The target is a DNA-binding protein from Sulfolobales.

Target sequence: MSKDEKEEEKKVDVKSLVNIIPPASSLKKSKAPPKEKRVKMKKRPDVDQGIILISSKLATELGISDEAEVSVKGKRAKFKVIIQDGLPDTEIYGNDADMIKLGLEDNSTVSVRASK

Starting binder sequence: SRRRRIRRLLRVWRIIRRIYRRGRLAPPELWQRLRRLLAELVIEYEEEGDEDIVRTFEDFARFHGRFMNEPTSENQENLFSVAEDLVELILERQ

Predicted complex (target, then binder):
């Protein structure tokens, strides 16, 4: 491997992530983080496959309009988004079949971000 | 080896317990130590082709960078949540 870690690691470069650990002295330097949040995902029988419900506050916070990516433990799926007022900003809601495909039980914690 | 992985996992668990028990923001040095130990474990799983563990570590690294840049309770809770996911995956491989 020529230098050689990249070819054996394929698309993921764990060793470089170790080498990029920020020093403690950089803690107070503020930058806008990537728009992503850990939330609870709950089953709703009235939500169709391929769709998630999210609050307007959460959608605004994450910059989501019509599509989002949900990820957990290496699994990822894209969903069409329905934005609904009155929902908690710490939760999203999905169809049971979609959650099973992601390996999720009800009330599991997932990452949510705008789809690109 | 399996014994080395278990020893490292026990060290990881001790740090996670210390972070959890504090009930407030943990020192950044404690999170940095945790990240190094997790990375050592993840390298072995990467060599075995475990994409789920590697991708979860990428998520952990992203949330760790966010916490280091802006050390808030919310950012620590998010970071802790993904750290738990990573440890759970590694335990499932045992």
């Amino acid at each position: 491997m020529s230098k050689d870690e990249k070819e054996e690691e394929k698309k993921v470069d764990v060793k470089s992530l170790v080498n990029i650990i920020p020093p403690a002295s950089s803690l107070k330097k503020s930058k806008a983080p990537p728009k992503e949040k850990r939330v609870k995902m709950k089953k709703r029988p009235d939500v169709d496959q391929g769709i998630i419900l999210i609050s307007s506050k959460l959608a605004t916070e994450l910059g989501i309009s019509d599509e989002a990516e949900v990820s957990v433990k290496g699994k990822r799926a894209k969903f069409k988004v329905i934005i609904q007022d009155g929902l908690p900003d710490t939760e999203i809601y999905g169809n049971d079949a979609d959650m099973i495909k992601l390996g999720l039980e009800d009330n599991s914690t997932v990452s949510v971000r705008a789809s690109k | 080896s399996r014994r080395r992985r278990i020893r490292r996992l026990l060290r990881v668990w001790r740090i996670i317990r210390r972070i959890y028990r504090r009930g407030r923001l943990a020192p950044p040095e404690l999170w940095q130590r945790l990240r190094r130990l997790l990375a050592e474990l993840v390298i072995e799983y990467e060599e075995e082709g475990d994409e789920d563990i590697v991708r979860t570590f990428e998520d952990f690294a992203r949330f760790h960078g966010r916490f280091m840049n802006e050390p808030t309770s919310e950012n620590q809770e998010n970071l802790f949540s993904v750290a738990e996911d990573l440890v759970e995956l590694i335990l499932e491989r045992q």

All structures and effects on binding described here are computed predictions, not measurements.

## p.Phe67Ala

Binder Phe67, in helix 3, has no lasting contact with the target. If it is swapped for alanine, the binder is predicted to bind worse, so the starting design remains the parent sequence. Ala67 makes no lasting contact either, but the binder shifts: its Phe57 leaves target Val14, and its Glu92 gains a salt bridge with target Lys73. The ring may support the interface indirectly, by bracing the binder's helices.

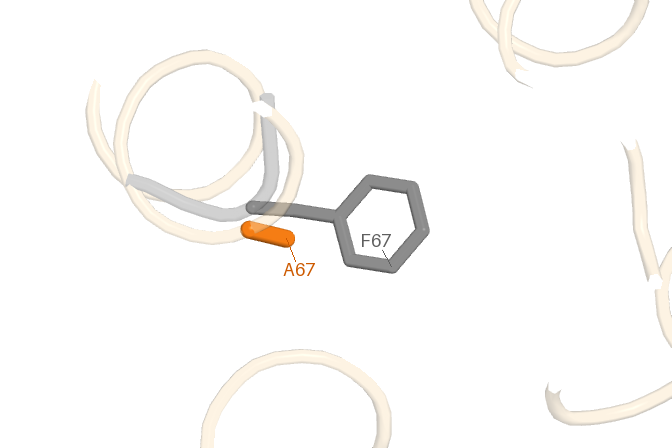
The p.Phe67Ala site, with the old binder overlaid on the new pose, the old side chain gray and the new one orange; target residues, otherwise blue, are too distant to appear. Dashes in these pictures mark polar contacts in a single prediction; some don't hold up in repeat predictions, and the text doesn't count them.

## p.Gln32Arg

Binder Gln32, in helix 2, only grazes target Ile21. With p.Gln32Arg included, the binder is expected to outbind the parent sequence, and the swap is carried forward. Arg32 finds no stable partner, while binder Ala39 and Phe57 lose their packing on target Val18 and Leu17, respectively. The contacts do not explain the gain.

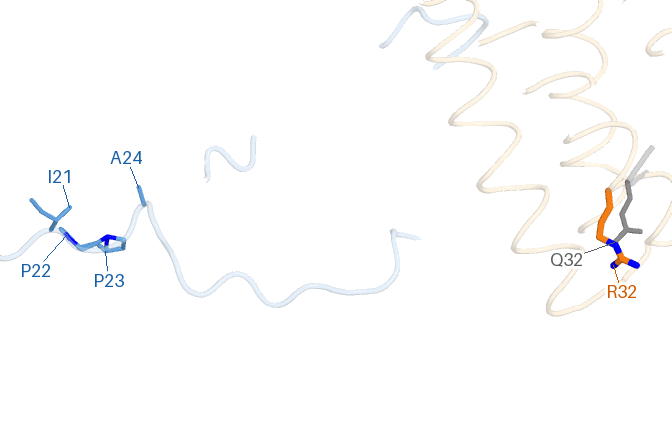
The p.Gln32Arg swap near target Ile21, Pro22, Pro23 and Ala24.

## p.Asp59Glu

Binder Asp59, in helix 3, forms a salt bridge with target Arg76. With glutamate here, predicted binding improves, and the variant becomes the parent sequence. Glu59 pairs instead with target Arg38 and hydrogen-bonds to target Ser111, although it approaches the like charge of target Glu36. Among other adjustments, binder Phe63 gains packing on target Lys37, and binder Arg62 no longer sits near the positive target Arg76. The extra methylene probably lets the same charge reach more suitable partners.

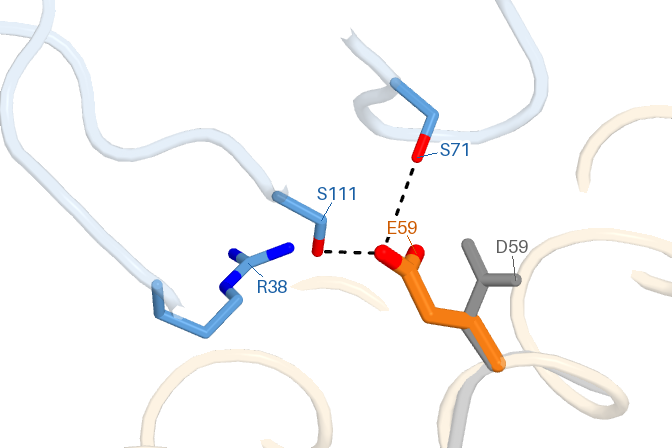
The p.Asp59Glu swap beside target Arg38, Ser71 and Ser111, with the old binder overlaid on the new pose.

## p.Phe63Gly

Binder Phe63, in helix 3, lies against the target strand residues Glu36, Lys37 and Arg38. The swap to glycine is flagged for a large predicted loss of affinity and is dropped. Gly63 keeps no steady hold on the target, and the binder moves. The ring likely supplies important packing against the hydrocarbon parts of these charged residues; glycine may also loosen the helix.

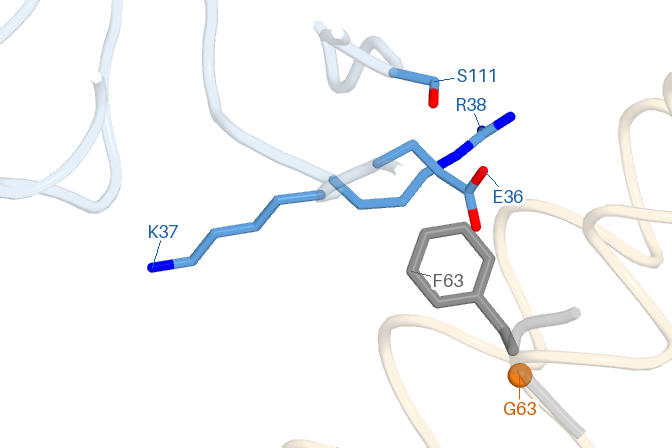
The p.Phe63Gly swap facing target Glu36, Lys37, Arg38 and Ser111.

## p.Arg55Trp

Binder Arg55, in helix 3, hydrogen-bonds to the backbone of target Gly74 and rests against both that residue and the similarly charged target Arg76. In the p.Arg55Trp variant, modelled binding is about as strong as in the parent sequence, which is retained. Trp55 covers target Ser71, Gly74 and Arg76, and the repositioned binder gains salt bridges to target Arg113 and Lys73. These gains and the relief of repulsion may offset the loss of hydrogen bonds to the target backbone at Gly74 and Arg38.

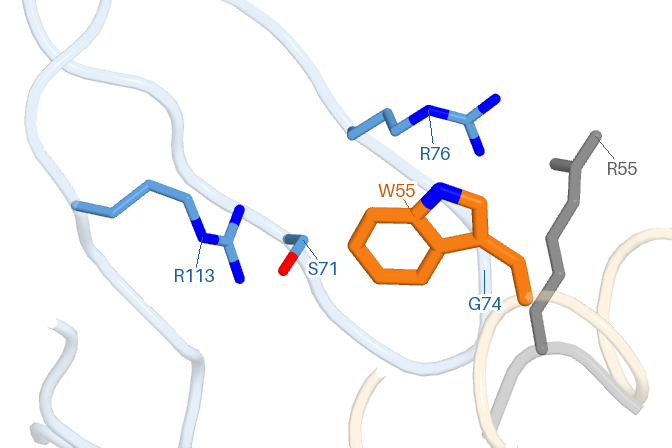
The p.Arg55Trp swap among target Ser71, Gly74, Arg76 and Arg113.

## p.Glu92Ile

Binder Glu92, in helix 4, makes glancing contact with target Lys73. Set against the parent sequence, the isoleucine variant is predicted to bind more weakly, and it is discarded. Ile92 has no persistent target contact. Losing a loose attraction to the lysine may matter, as may isoleucine's β-branching in a helix, but so marginal a contact leaves the cause uncertain.

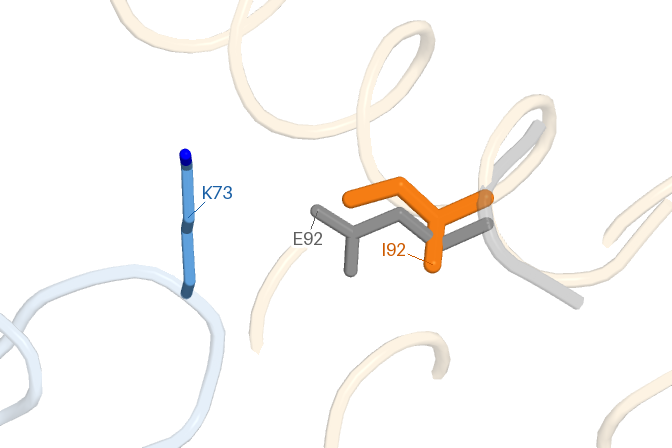
The p.Glu92Ile swap beside target Lys73.

## p.Arg66Tyr

In the parent sequence, binder Arg66 in helix 3 only brushes target Pro34, Lys35 and Glu36. If tyrosine replaces it, the binder is predicted to bind better, and this swap joins p.Gln32Arg/p.Asp59Glu in the parent sequence. Tyr66 settles against target Pro34 and Glu36 and hydrogen-bonds to the latter. Tyrosine plausibly suits this mixed surface by offering a flat ring to the proline and a polar group to the glutamate.

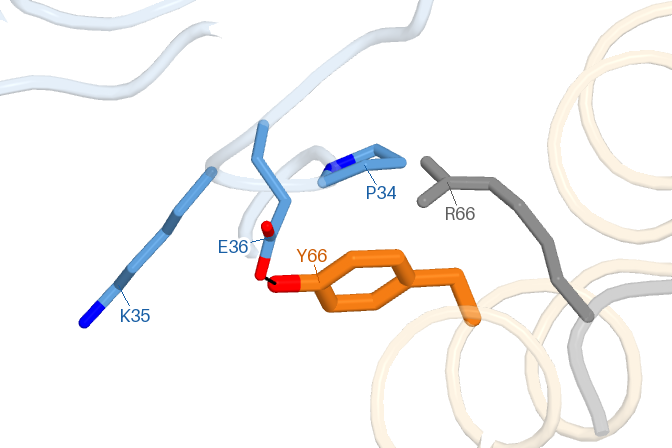
The p.Arg66Tyr swap alongside target Pro34, Lys35 and Glu36.

## p.Arg55Phe

Binder Arg55 still lies against target Gly74 and Arg76, hydrogen-bonding to the glycine backbone. With phenylalanine in its place, the binder is expected to track the parent sequence closely, so arginine stays. Phe55 contacts target Ser71, Gly74 and Arg76, and as the binder shifts, its Glu59 gains a salt bridge with target Arg113. As with tryptophan, aromatic packing seems an even trade for a hydrogen bond that comes with charge repulsion.

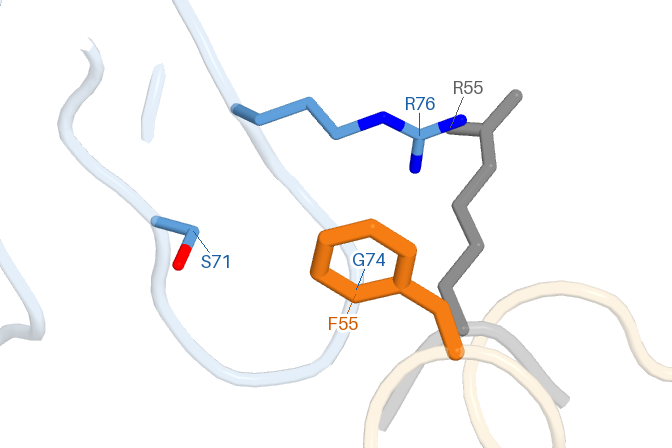
The p.Arg55Phe swap beside target Ser71, Gly74 and Arg76.

## p.Tyr45Phe

Binder Tyr45, in helix 2, has no stable partner on the target. On the swap to phenylalanine, predicted binding holds steady, and the parent sequence is unchanged. Phe45 also stays clear of the target, suggesting that the hydroxyl contributes little to recognition.

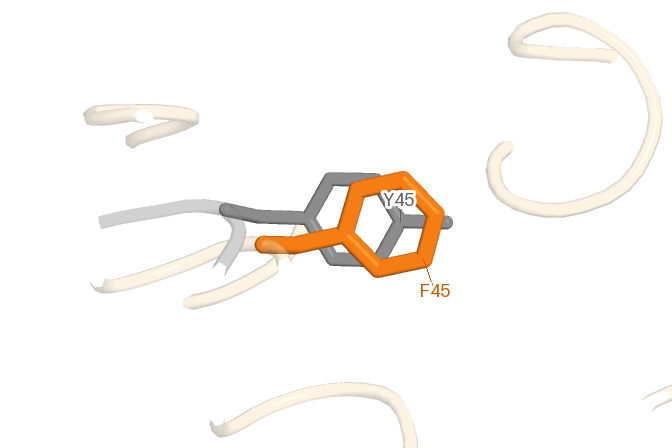
The p.Tyr45Phe site, with no target residue near enough to show.

## p.Ile6Val

Binder Ile6 sits in helix 1, off the interface. The swap to valine registers as probably neutral for computed affinity and is not kept. Val6 is likewise out of contact, and the binder apparently tolerates the smaller side chain.

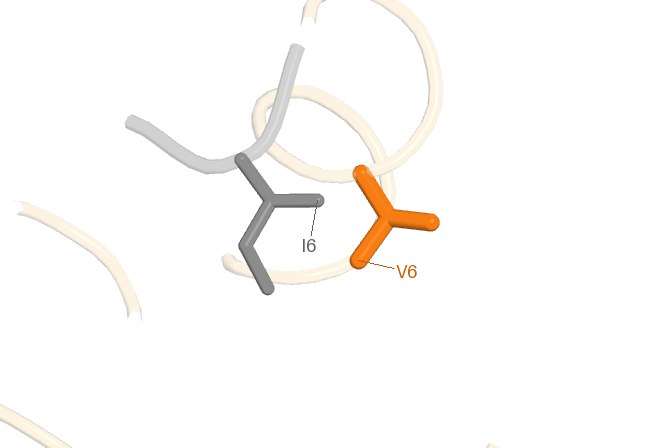
The p.Ile6Val site, too far from the target for any of its residues to appear.

## p.Asn78Gln

Binder Asn78, in helix 4, leans on target Arg38. In the glutamine variant, the predicted association is about as strong as in the parent sequence, which stands. Gln78 reaches target Lys37 as well as Arg38 and hydrogen-bonds to the arginine's backbone. The binder shifts, however, giving up packing by its Asp52 and Ser81 and a hydrogen bond from its Glu59 to target Ser71. Local gains appear to be cancelled by losses elsewhere.

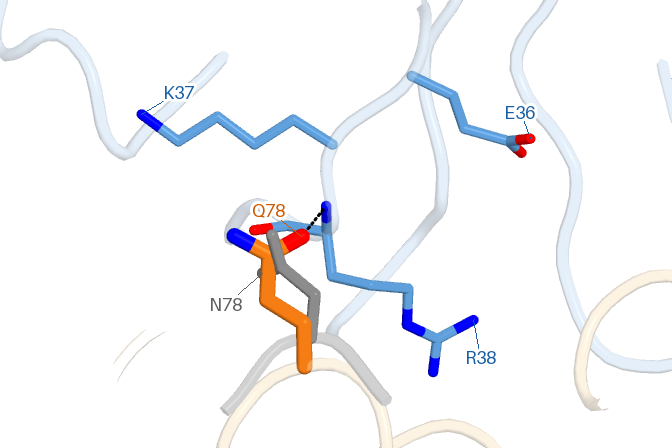
The p.Asn78Gln swap next to target Glu36, Lys37 and Arg38.

## p.Arg36Tyr

Binder Arg36, in helix 2, does not consistently touch the target. Compared side by side, the tyrosine variant and the parent sequence are predicted to bind about equally, and the swap is left out. Tyr36 finds no lasting contact either; a ring presumably adds little without a surface to lie on.

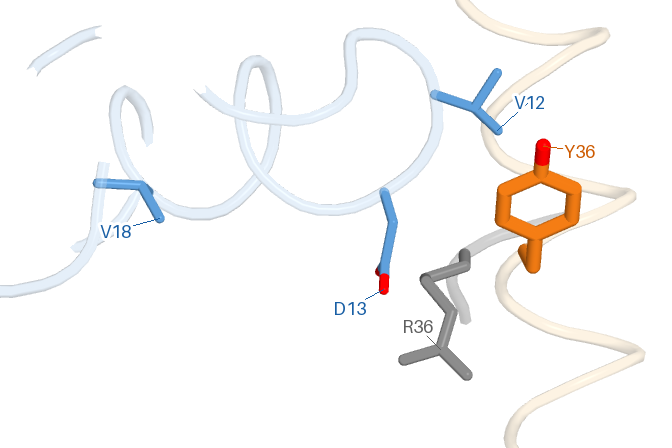
The p.Arg36Tyr swap with target Val12, Asp13 and Val18.

## p.Asp85Phe

Binder Asp85, in helix 4, forms a salt bridge with target Arg38 and rests against target Lys73. If it becomes phenylalanine, the binder is predicted to bind far worse, so aspartate is retained. The variant cannot be placed reliably on the target, leaving its contacts unknown. The swap probably both removes an important charge pair and forces a bulky nonpolar ring between positive side chains.

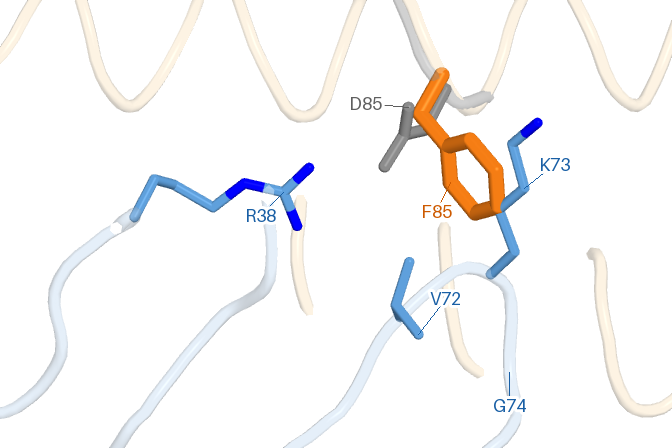
The p.Asp85Phe variant overlaid on the earlier design's pose, with target Arg38, Val72, Lys73 and Gly74.

## p.Phe63Asp

Binder Phe63 spans target Glu36, Lys37 and Arg38. As long as aspartate takes its place, the binder is expected to fall far short of the parent sequence, and the swap is rejected. Asp63 loses the ring's packing and brings a negative charge near target Glu36. The binder shifts, and its Tyr66 loses both the contact with target Pro34 and the hydrogen bond to target Glu36. Since glycine also fares badly here, the missing ring is the likely common cause, with repulsion a possible added cost.

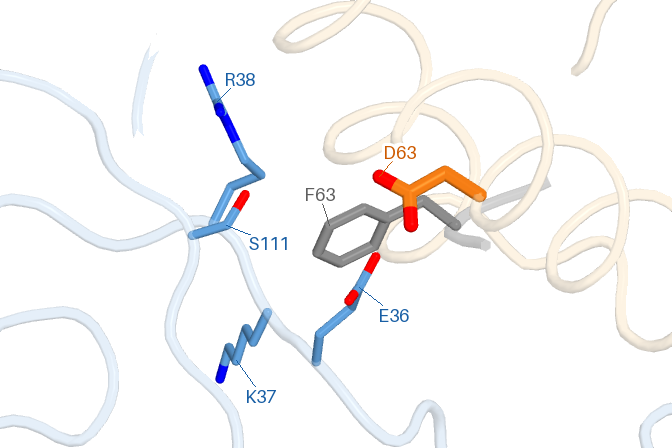
The p.Phe63Asp swap facing target Glu36, Lys37, Arg38 and Ser111.

## p.Arg4Met

Binder Arg4, in helix 1, makes no sustained target contact. With methionine here, computed binding stays level with the parent sequence, and the swap is not adopted. Met4 is also off the interface, so this positive charge seems to matter little.

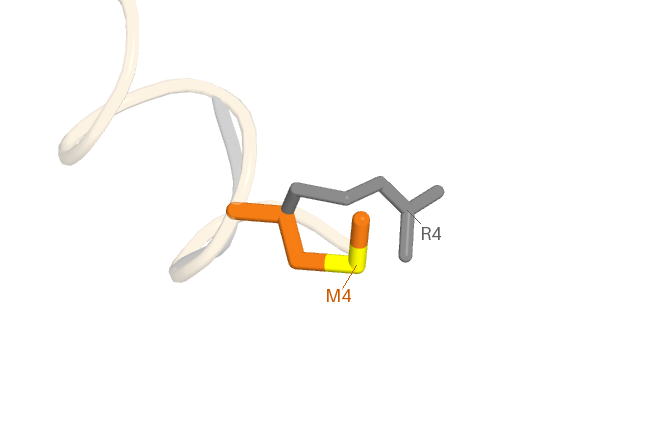
The p.Arg4Met site, with the old binder overlaid on the new pose and no target residue in range.

## p.Arg35Ala

Binder Arg35, in helix 2, hydrogen-bonds to the backbone of target Ile20. The alanine swap is flagged for a predicted loss of affinity, and arginine stays. Ala35 has no steady contact, and binder Glu59 loses its hydrogen bond to target Ser71, although binder Val82 gains packing on target Arg38. The long hydrogen-bond donor probably tethers a target loop that alanine cannot reach.

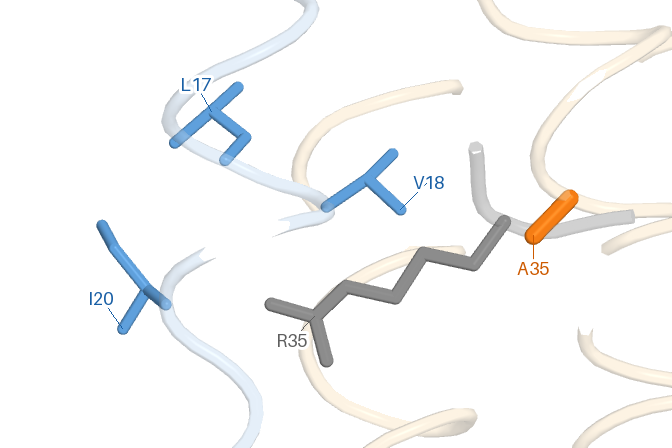
The p.Arg35Ala swap near target Leu17, Val18 and Ile20.

## What the target favors

The best design is p.Gln32Arg/p.Asp59Glu/p.Arg66Tyr, predicted to bind far better than the starting binder, with a confidently modelled interface.

Final binder sequence: SRRRRIRRLLRVWRIIRRIYRRGRLAPPELWRRLRRLLAELVIEYEEEGDEDIVRTFEEFARFHGYFMNEPTSENQENLFSVAEDLVELILERQ

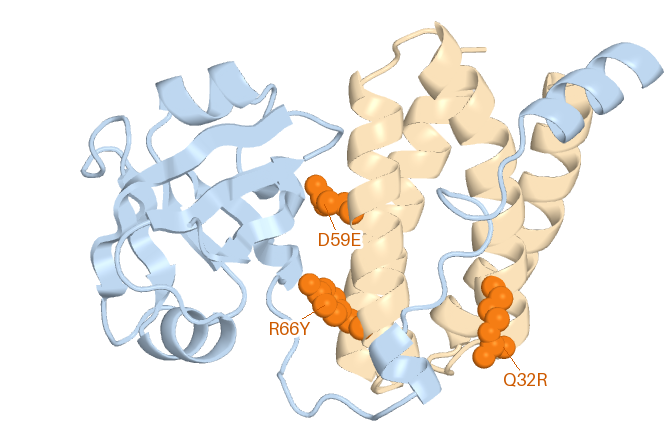
The whole final complex, with the target pale blue, the binder pale orange and the side chains that differ from the start as orange spheres.

The predictions favor a binder whose helices 3 and 4 meet the target around Pro34 to Arg38 and Ser71 to Arg76 with both rings and acids. Although this surface is highly charged, it rewards aromatic packing: phenylalanine at binder position 63, and tyrosine, which also hydrogen-bonds, at 66. Target Arg38 is well served by aspartate at binder position 85 and glutamate, in preference to aspartate, at 59. Binder Asp52, Glu74 and Glu88 pair with target lysines, though no swap tests their value. In binder helix 2, arginine is favored at 35, where it reaches the target backbone, and at 32, for unclear reasons.

The predictions argue against glycine or aspartate at binder position 63, a bulky nonpolar group at 85 and alanine at 35. They also favor keeping binder Phe67 and Glu92, despite little or no direct contact. Aromatic rings at binder position 55 and glutamine at 78 rearrange contacts without a net predicted gain, and the swaps tried at the noncontacting positions 4, 6, 36 and 45 make little computed difference.